An exposed leucine, greasy among polar and charged neighbors, marks the site considered here on a polyprenyl synthetase from Secundilactobacillus. The binder is a helical miniprotein of 74 residues. Every structure and binding outcome below is a computed prediction, not a measurement.

Target sequence: MGFDPDNYVADVALEDDFQAMCQQLPDSVREPISNLALDNDRRFRQALWTIFQQTAQQPLSNAANFAQSTELLALASALIPATFKPSRVTPSDIAMSKAQSYDAQYLYGQFVINIAGSSIQAEERQNLLDDAQNFWLSHSTRLQLNFNQRERVADYLKDAKVRDGALTSITSRLAAISGGMTDRAIIDLIATIGETLGVIARILTDINQTHDSLDFRTRLLMGDYPLSLLFGFEEESEWFTHFFGAQEKPTSDAFYTARKLTIQAGEKSAASLAGELISQTRLDANALPEGAIKASLMGMLQQLADDSQI

Starting binder: GDEELYAEFLRLRRRAERLLAAPEVDEEAMQDVLMRIQDPIDAVSSDDYYAEFEAFENEAFIEYRPLQRAQRRR

Folding the sequences together gives this model.
């Protein structure tokens, strides 16, 4: 009953291609990424690629050279640690964080190399590089949101667009280009649709992660608050002020209470917001030409609507 | 003190080991163990105990998450 990227149709070869790309990375980069649990996010982007490559045009030559490029950005982002365990930070933790930062820089550089060396038209290459740079910058600019119990829904949505939405937007644009799409207005519309789909997926993922006690605790300790929690801050302000204001780290029981209050206060509102974005995306999708992209996208939107029902 | 925290850790460790040895992992029970084992980790003063507790927590988490994912895909 919830958002499950495995229920979305994706070309099975894309996962093999991703794994092959990872095996070509230097050992010092490959080892740190081998344990990252990014399967759900990657599978959703693979579904987007599968949809948006269906242009009925002549596919771009050498598309395989850049087909997995967005995944380089996703891996790079995942290697940047948000916080250390609150009770103790060791010199080994600091050293690992520094090493992972260099690995992330390498992966970002590989994205740039892949796009710059591709057969994509120069103007679209520039757009993709600009989007990736804005994606990267967003990790710096969200410092005002990290651990901010005054975060508003508008702040959350803006952040989701420039982080999660950017990856899905880049993926959607690349898929259309690799499928041979040349109409700039259609490519830009696809990128806009891809951005909103990434925000929808983030909201639904936040709902799922709130239902997992370990994931929820991780999100609170990282200061990267799920959408439902923002409603909890409003509805249960006195309780959460005490919870975050305490000098000692919360116990497991305190986290169970925080999770319960978060679900009660915000899950329905979070799901409703996802539903509103799905409705807006249907309107945008109606502007696409008739064809496989539009048909497959409408199917995905219906599945997302079903997954948003609490 | 630290001796009480070590006893609590050992109780949680044994519970985790039993859950992970089962043919299917009980997600609710395993999540609870992993949530609660953080409490002695956060409270203990001894650096040696802390390292032992954290090493087990990391090992258990690494073993648990693939099992959880595999069961959910079925």
């Amino acid at each position: 009953m919830g958002f499950d990227p495995d229920n979305y149709v994706a070309d099975v070869a894309l996962e093999d291609d991703f794994q092959a790309m990872c095996q070509q990375l230097p050992d010092s980069v490959r080892e740190p990424i081998s344990n990252l649990a990014l399967d759900n996010d990657r599978r959703f982007r693979q579904a987007l690629w599968t949809i948006f490559q269906q242009t009925a045009q002549q596919p771009l030559s050498n598309a395989a050279n850049f087909a997995q490029s967005t995944e380089l950005l996703a891996l790079a982002s995942a290697l940047i640690p948000a916080t250390f365990k609150p009770s103790r930070v060791t010199p080994s933790d600091i050293a690992m964080s520094k090493a992972q930062s260099y690995d992330a820089q390498y992966l970002y550089g590989q994205f740039v190399i892949n796009i710059a060396g591709s057969s994509i038209q120069a103007e679209e290459r520039q757009n993709l590089l600009d989007d990736a740079q804005n994606f990267w910058l967003s990790h710096s600019t969200r410092l005002q949101l990290n651990f901010n119990q005054r975060e508003r829904v508008a702040d959350y949505l803006k952040d989701a667009k420039v982080r999660d939405g950017a990856l899905t937007s880049i993926t959607s644009r690349l898929a259309a280009i690799s499928g041979g799409m040349t109409d700039r207005a259609i490519i830009d519309l696809i990128a806009t649709i891809g951005e909103t789909l990434g925000v929808i997926a983030r909201i639904l993922t936040d709902i799922n992660q709130t239902h997992d006690s370990l994931d929820f605790r991780t999100r609170l300790l990282m200061g990267d608050y799920p959408l439902s929690l923002l409603f909890g801050f409003e509805e249960e302000s006195e309780w959460f002020t005490h919870f975050f204001g305490a000098q000692e780290k919360p116990t497991s029981d305190a986290f169970y209470t925080a999770r319960k209050l978060t679900i009660q206060a915000g899950e329905k509102s979070a799901a409703s917001l996802a539903g509103e974005l799905i409705s807006q995306t249907r309107l945008d999708a109606n502007a696409l030409p008739e064809g496989a992209i539009k048909a497959s996208l409408m199917g995905m939107l219906q599945q997302l609507a079903d997954d948003s029902q609490i | 003190g630290d001796e009480e925290l070590y006893a609590e850790f050992l109780r949680l460790r044994r519970r985790a080991e039993r859950l992970l040895a089962a043919p299917e992992v009980d997600e609710e029970a395993m999540q609870d163990v992993l949530m609660r084992i953080q409490d002695p980790i956060d409270a203990v003063s001894s650096d040696d105990y802390y390292a032992e507790f954290e090493a087990f927590e990391n090992e258990a988490f690494i073993e648990y998450r693939p099992l959880q994912r595999a069961q959910r895909r079925r």

At the start, the binder covers that leucine, target Leu214, with Gln31, Leu34 and Met35 from helix 2 and Phe61 from helix 3. Hydrogen bonds and salt bridges make up much of the remaining interface. Each variant is built from the best design so far, the incumbent, and compared with it.

The first variant combines R36E in helix 2 with E57D in helix 3, and comes out far behind in the prediction. Binder Arg36 forms a salt bridge with target Asp253 and a hydrogen bond with target Ser252; glutamate keeps neither and brings negative charge toward an acidic residue. Shortening binder Glu57 also removes its salt bridge to target Lys85. Either loss could contribute.

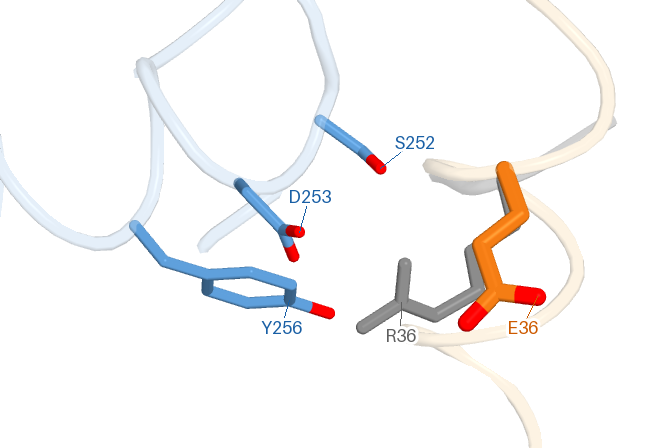
R36E beside target Ser252, Asp253 and Tyr256, with the old side chain in gray, the new one in orange and target residues in blue. Here and below, any dashes link polar atoms that lie close in one sampled model; only those that persist from model to model count as bonds in the text.

S45P and S46D, in the loop between helices 2 and 3, are together expected to help. Both positions only brush target Arg88, before and after, and binder Arg36 loses its hydrogen bond to target Ser252, so the contacts do not explain the gain. Proline may stiffen the loop, and aspartate may stabilize the start of helix 3. Both edits are carried forward.

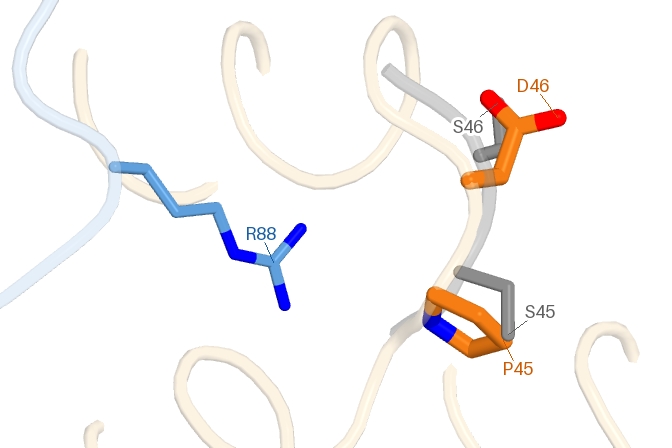
S45P and S46D near target Arg88.

With L34P in helix 2 and R69N in helix 3, predicted affinity decreases sharply. In the incumbent, Leu34 rests against target Leu214 and its backbone hydrogen-bonds to target Arg217, while binder Arg69 only grazes target Ala37. The variant cannot be placed reliably on the target. Proline, which lacks the amide hydrogen a helix needs, is the likelier cause, though the edits are not tested separately.

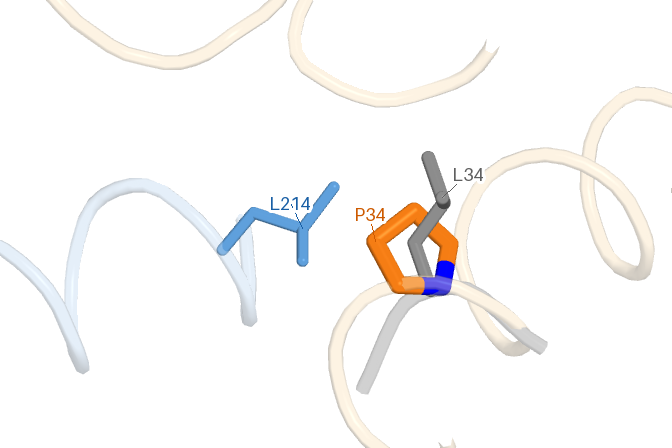
L34P near target Leu214, with the variant superimposed on the earlier design's pose.

Q38L, in helix 2, is computed to be strongly unfavorable. Binder Gln38 lies along target Arg217, whereas leucine hardly reaches it. The backbone hydrogen bond from binder Leu34 to that arginine also disappears, and new polar contacts from binder Arg36 and Glu57 do not compensate. A branched, nonpolar side chain seems a poor neighbor for this charged residue.

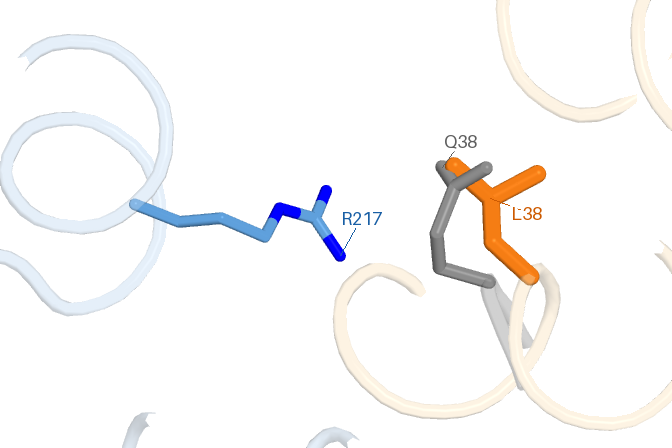
Q38L beside target Arg217.

The helix 2 pair M35Y and R36Y is expected to hurt greatly. Binder Met35 nestles among target Ser213, Leu214, Arg217 and Tyr256, and binder Arg36 pairs with target Asp253. With the tyrosines, no dependable binding arrangement emerges. A rigid ring may not fit where flexible methionine does, and tyrosine cannot replace the arginine's charge.

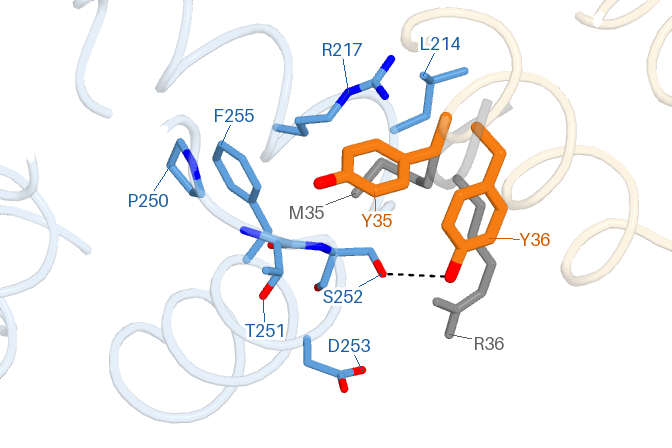
M35Y and R36Y among target residues including Leu214, Arg217, Ser252, Asp253 and Phe255.

Combining Q38H in helix 2 with R72Q in helix 3 leaves predicted affinity essentially unchanged. Histidine preserves the packing against target Arg217, and binder position 72 gives up only a marginal contact with target Asp212. Set beside the leucine result, this suggests that position 38 accepts a polar residue able to lie against the arginine. The incumbent stays.

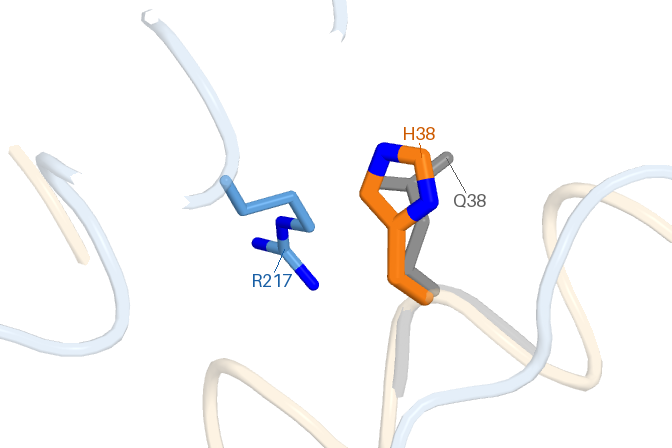
Q38H beside target Arg217.

A variant with D32M in helix 2 and Q68L in helix 3 falls far behind in the prediction. Binder Asp32 hydrogen-bonds to target Tyr256, and binder Gln68 to target Asp212. The hydrophobic replacements are ill suited to those bonds, which may be why the variant's position on the target becomes uncertain. Their separate effects are unknown.

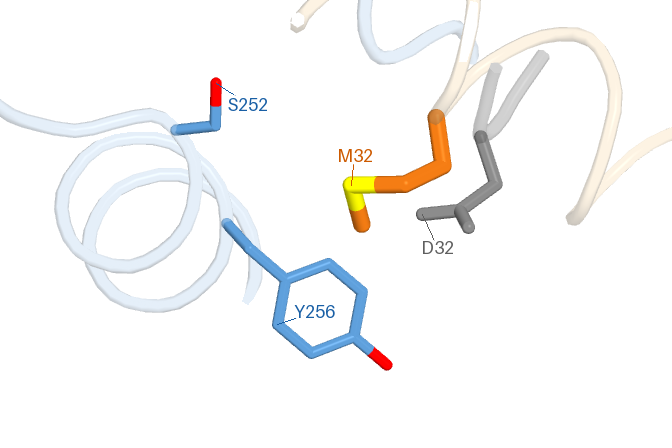
D32M near target Ser252 and Tyr256.

D39Q, in helix 2, causes a large decrease in predicted affinity. Binder Asp39 fits against target Thr251 and Ser252, hydrogen-bonding to both the backbone and the side chain of the serine. Glutamine yields no trustworthy model of the complex. Although polar, it is longer and neutral, so the site appears to depend on aspartate's reach, its charge, or both.

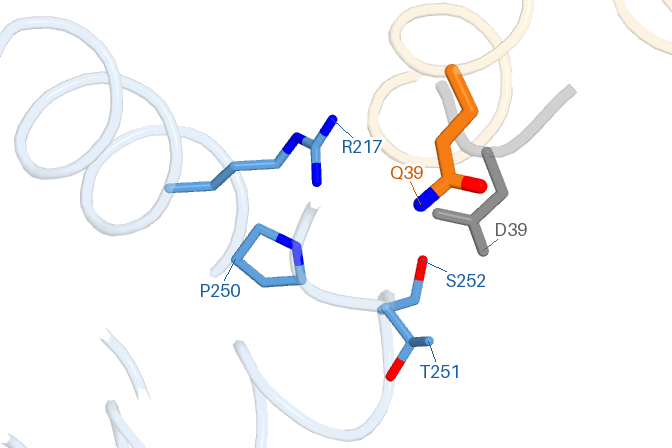
D39Q with target Arg217, Pro250, Thr251 and Ser252.

D39G, paired with R69L in helix 3, is computed to be highly unfavorable. Again the binder finds no well-defined placement. Glycine removes the carboxylate that holds target Ser252 and may loosen helix 2. Since binder Arg69 has little contact to lose, position 39 is the stronger suspect, although R69L may contribute.

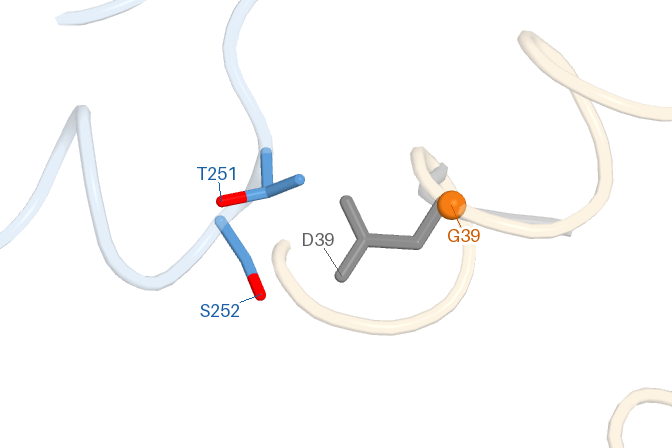
D39G near target Thr251 and Ser252, with the variant superimposed on the earlier design's pose.

E57Y, in helix 3, comes out ahead in the prediction. In the incumbent, Glu57 no longer has its original salt bridge to target Lys85 and merely skims target Arg217. Tyrosine itself makes only light contact with target Leu214, but the bonding around target Arg217 changes. The arginine trades hydrogen bonds to the backbone of binder Leu34 and Met35 for a hydrogen bond with binder Gln38 and a salt bridge with binder Asp42. The benefit may therefore be indirect. This variant becomes the incumbent.

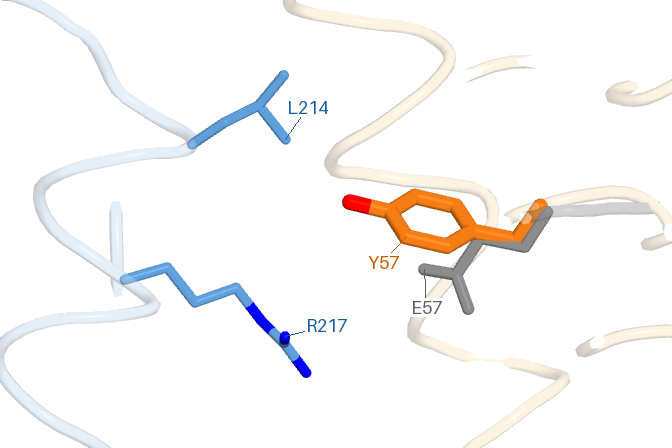
E57Y near target Leu214 and Arg217.

Y57A and P66A, both in helix 3, together come out about level in the prediction. Neither alanine contacts the target steadily, nor does the original proline. Binder Gln38 and Asp42 lose their new bonds to target Arg217, and binder Glu54 loses a salt bridge to target Lys85, while binder Gln31, Met35 and Tyr50 gain contacts. The tyrosine ring may be dispensable, or replacing a helical proline may offset its loss. Neither edit is kept.

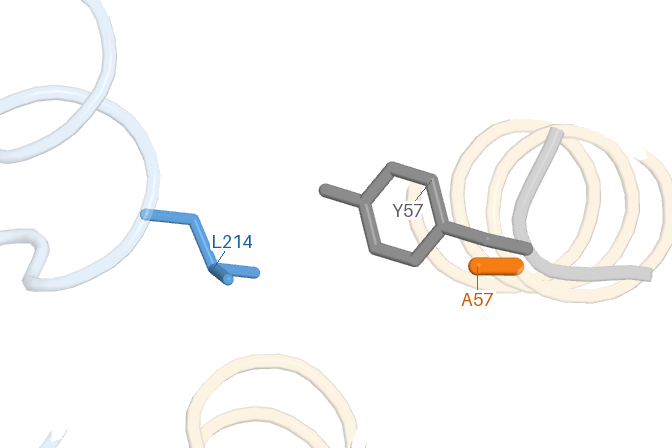
Y57A near target Leu214.

Q31Y, in helix 2, is expected to hurt severely. Binder Gln31 hydrogen-bonds to target Asp212 and Ser213 while leaning on target Leu214. With tyrosine, the prediction does not settle on a bound arrangement. The bulky ring probably cannot reproduce the amide's bonding in the same space.

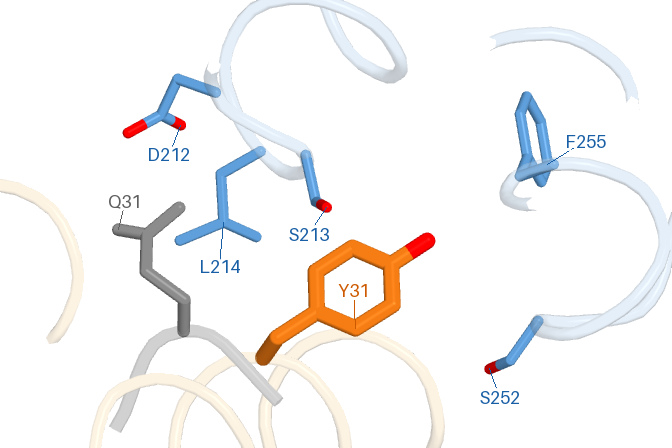
Q31Y among target Asp212, Ser213, Leu214, Ser252 and Phe255.

For Q31E with neighboring D32S, predicted affinity decreases steeply. Glutamate retains hydrogen bonding to target Ser213 and packing against target Leu214, but it sets a negative charge beside target Asp212, where glutamine offers a hydrogen bond. Binder Ser32, meanwhile, scarcely reaches target Tyr256 and loses the bond to it. Charge repulsion and the lost bonding are both plausible causes.

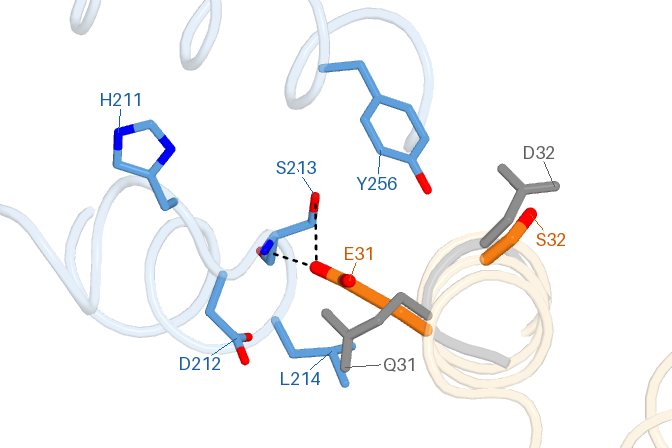
Q31E and D32S with target His211, Asp212, Ser213, Leu214 and Tyr256.

D39Y in helix 2 and R65E in helix 3 are jointly computed to be very unfavorable. Neither new side chain keeps a stable contact with the target. Tyrosine gives up the aspartate's hydrogen bonds to target Ser252, and reversing the charge of binder Arg65 removes its salt bridges to target Asp212 and Asp215. Both losses may matter.

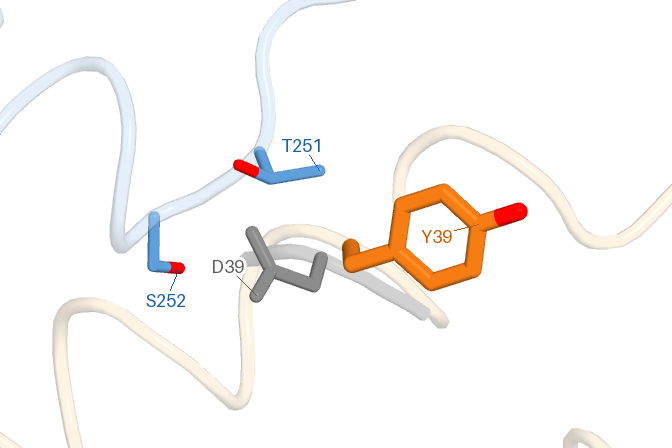
D39Y near target Thr251 and Ser252.

The best design overall carries S45P, S46D and E57Y. It comes out far ahead of the start in the prediction, and its interface is modelled with confidence.

Final binder: GDEELYAEFLRLRRRAERLLAAPEVDEEAMQDVLMRIQDPIDAVPDDDYYAEFEAFYNEAFIEYRPLQRAQRRR

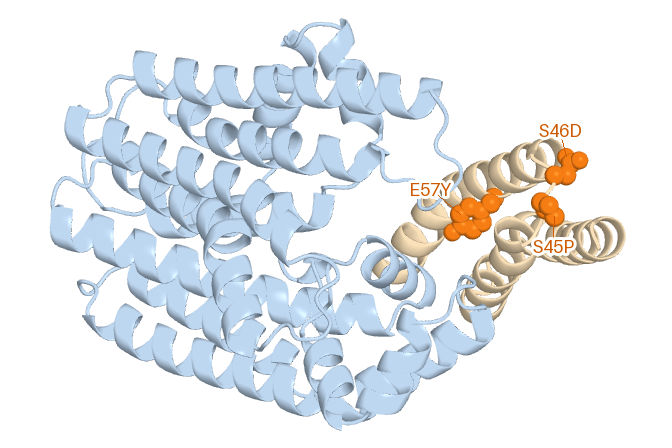
The whole final complex, with the target in pale blue, the binder in pale orange and the side chains from S45P, S46D and E57Y as orange spheres.

Against this target, the predictions favor a compact hydrophobic patch with closely matched polar partners around it. Binder Leu34, Met35 and Phe61 cover target Leu214. Single edits give the clearest support to three positions on binder helix 2: glutamine at 31 for target Asp212 and Ser213, a polar side chain at 38 for target Arg217, and aspartate at 39 for target Ser252. Paired edits suggest, less directly, keeping hydrogen-bonding groups at binder positions 32 and 68, and positive charges at 36 and 65 opposite the target's aspartates.

The predictions also favor proline and aspartate together at binder positions 45 and 46, and tyrosine over glutamate at 57, all places with little direct contact. They disfavor acidic side chains facing the target's aspartates, greasy or bulky replacements for the polar anchors, and probably a proline or a large ring where Leu34 and Met35 hold helix 2 against the target.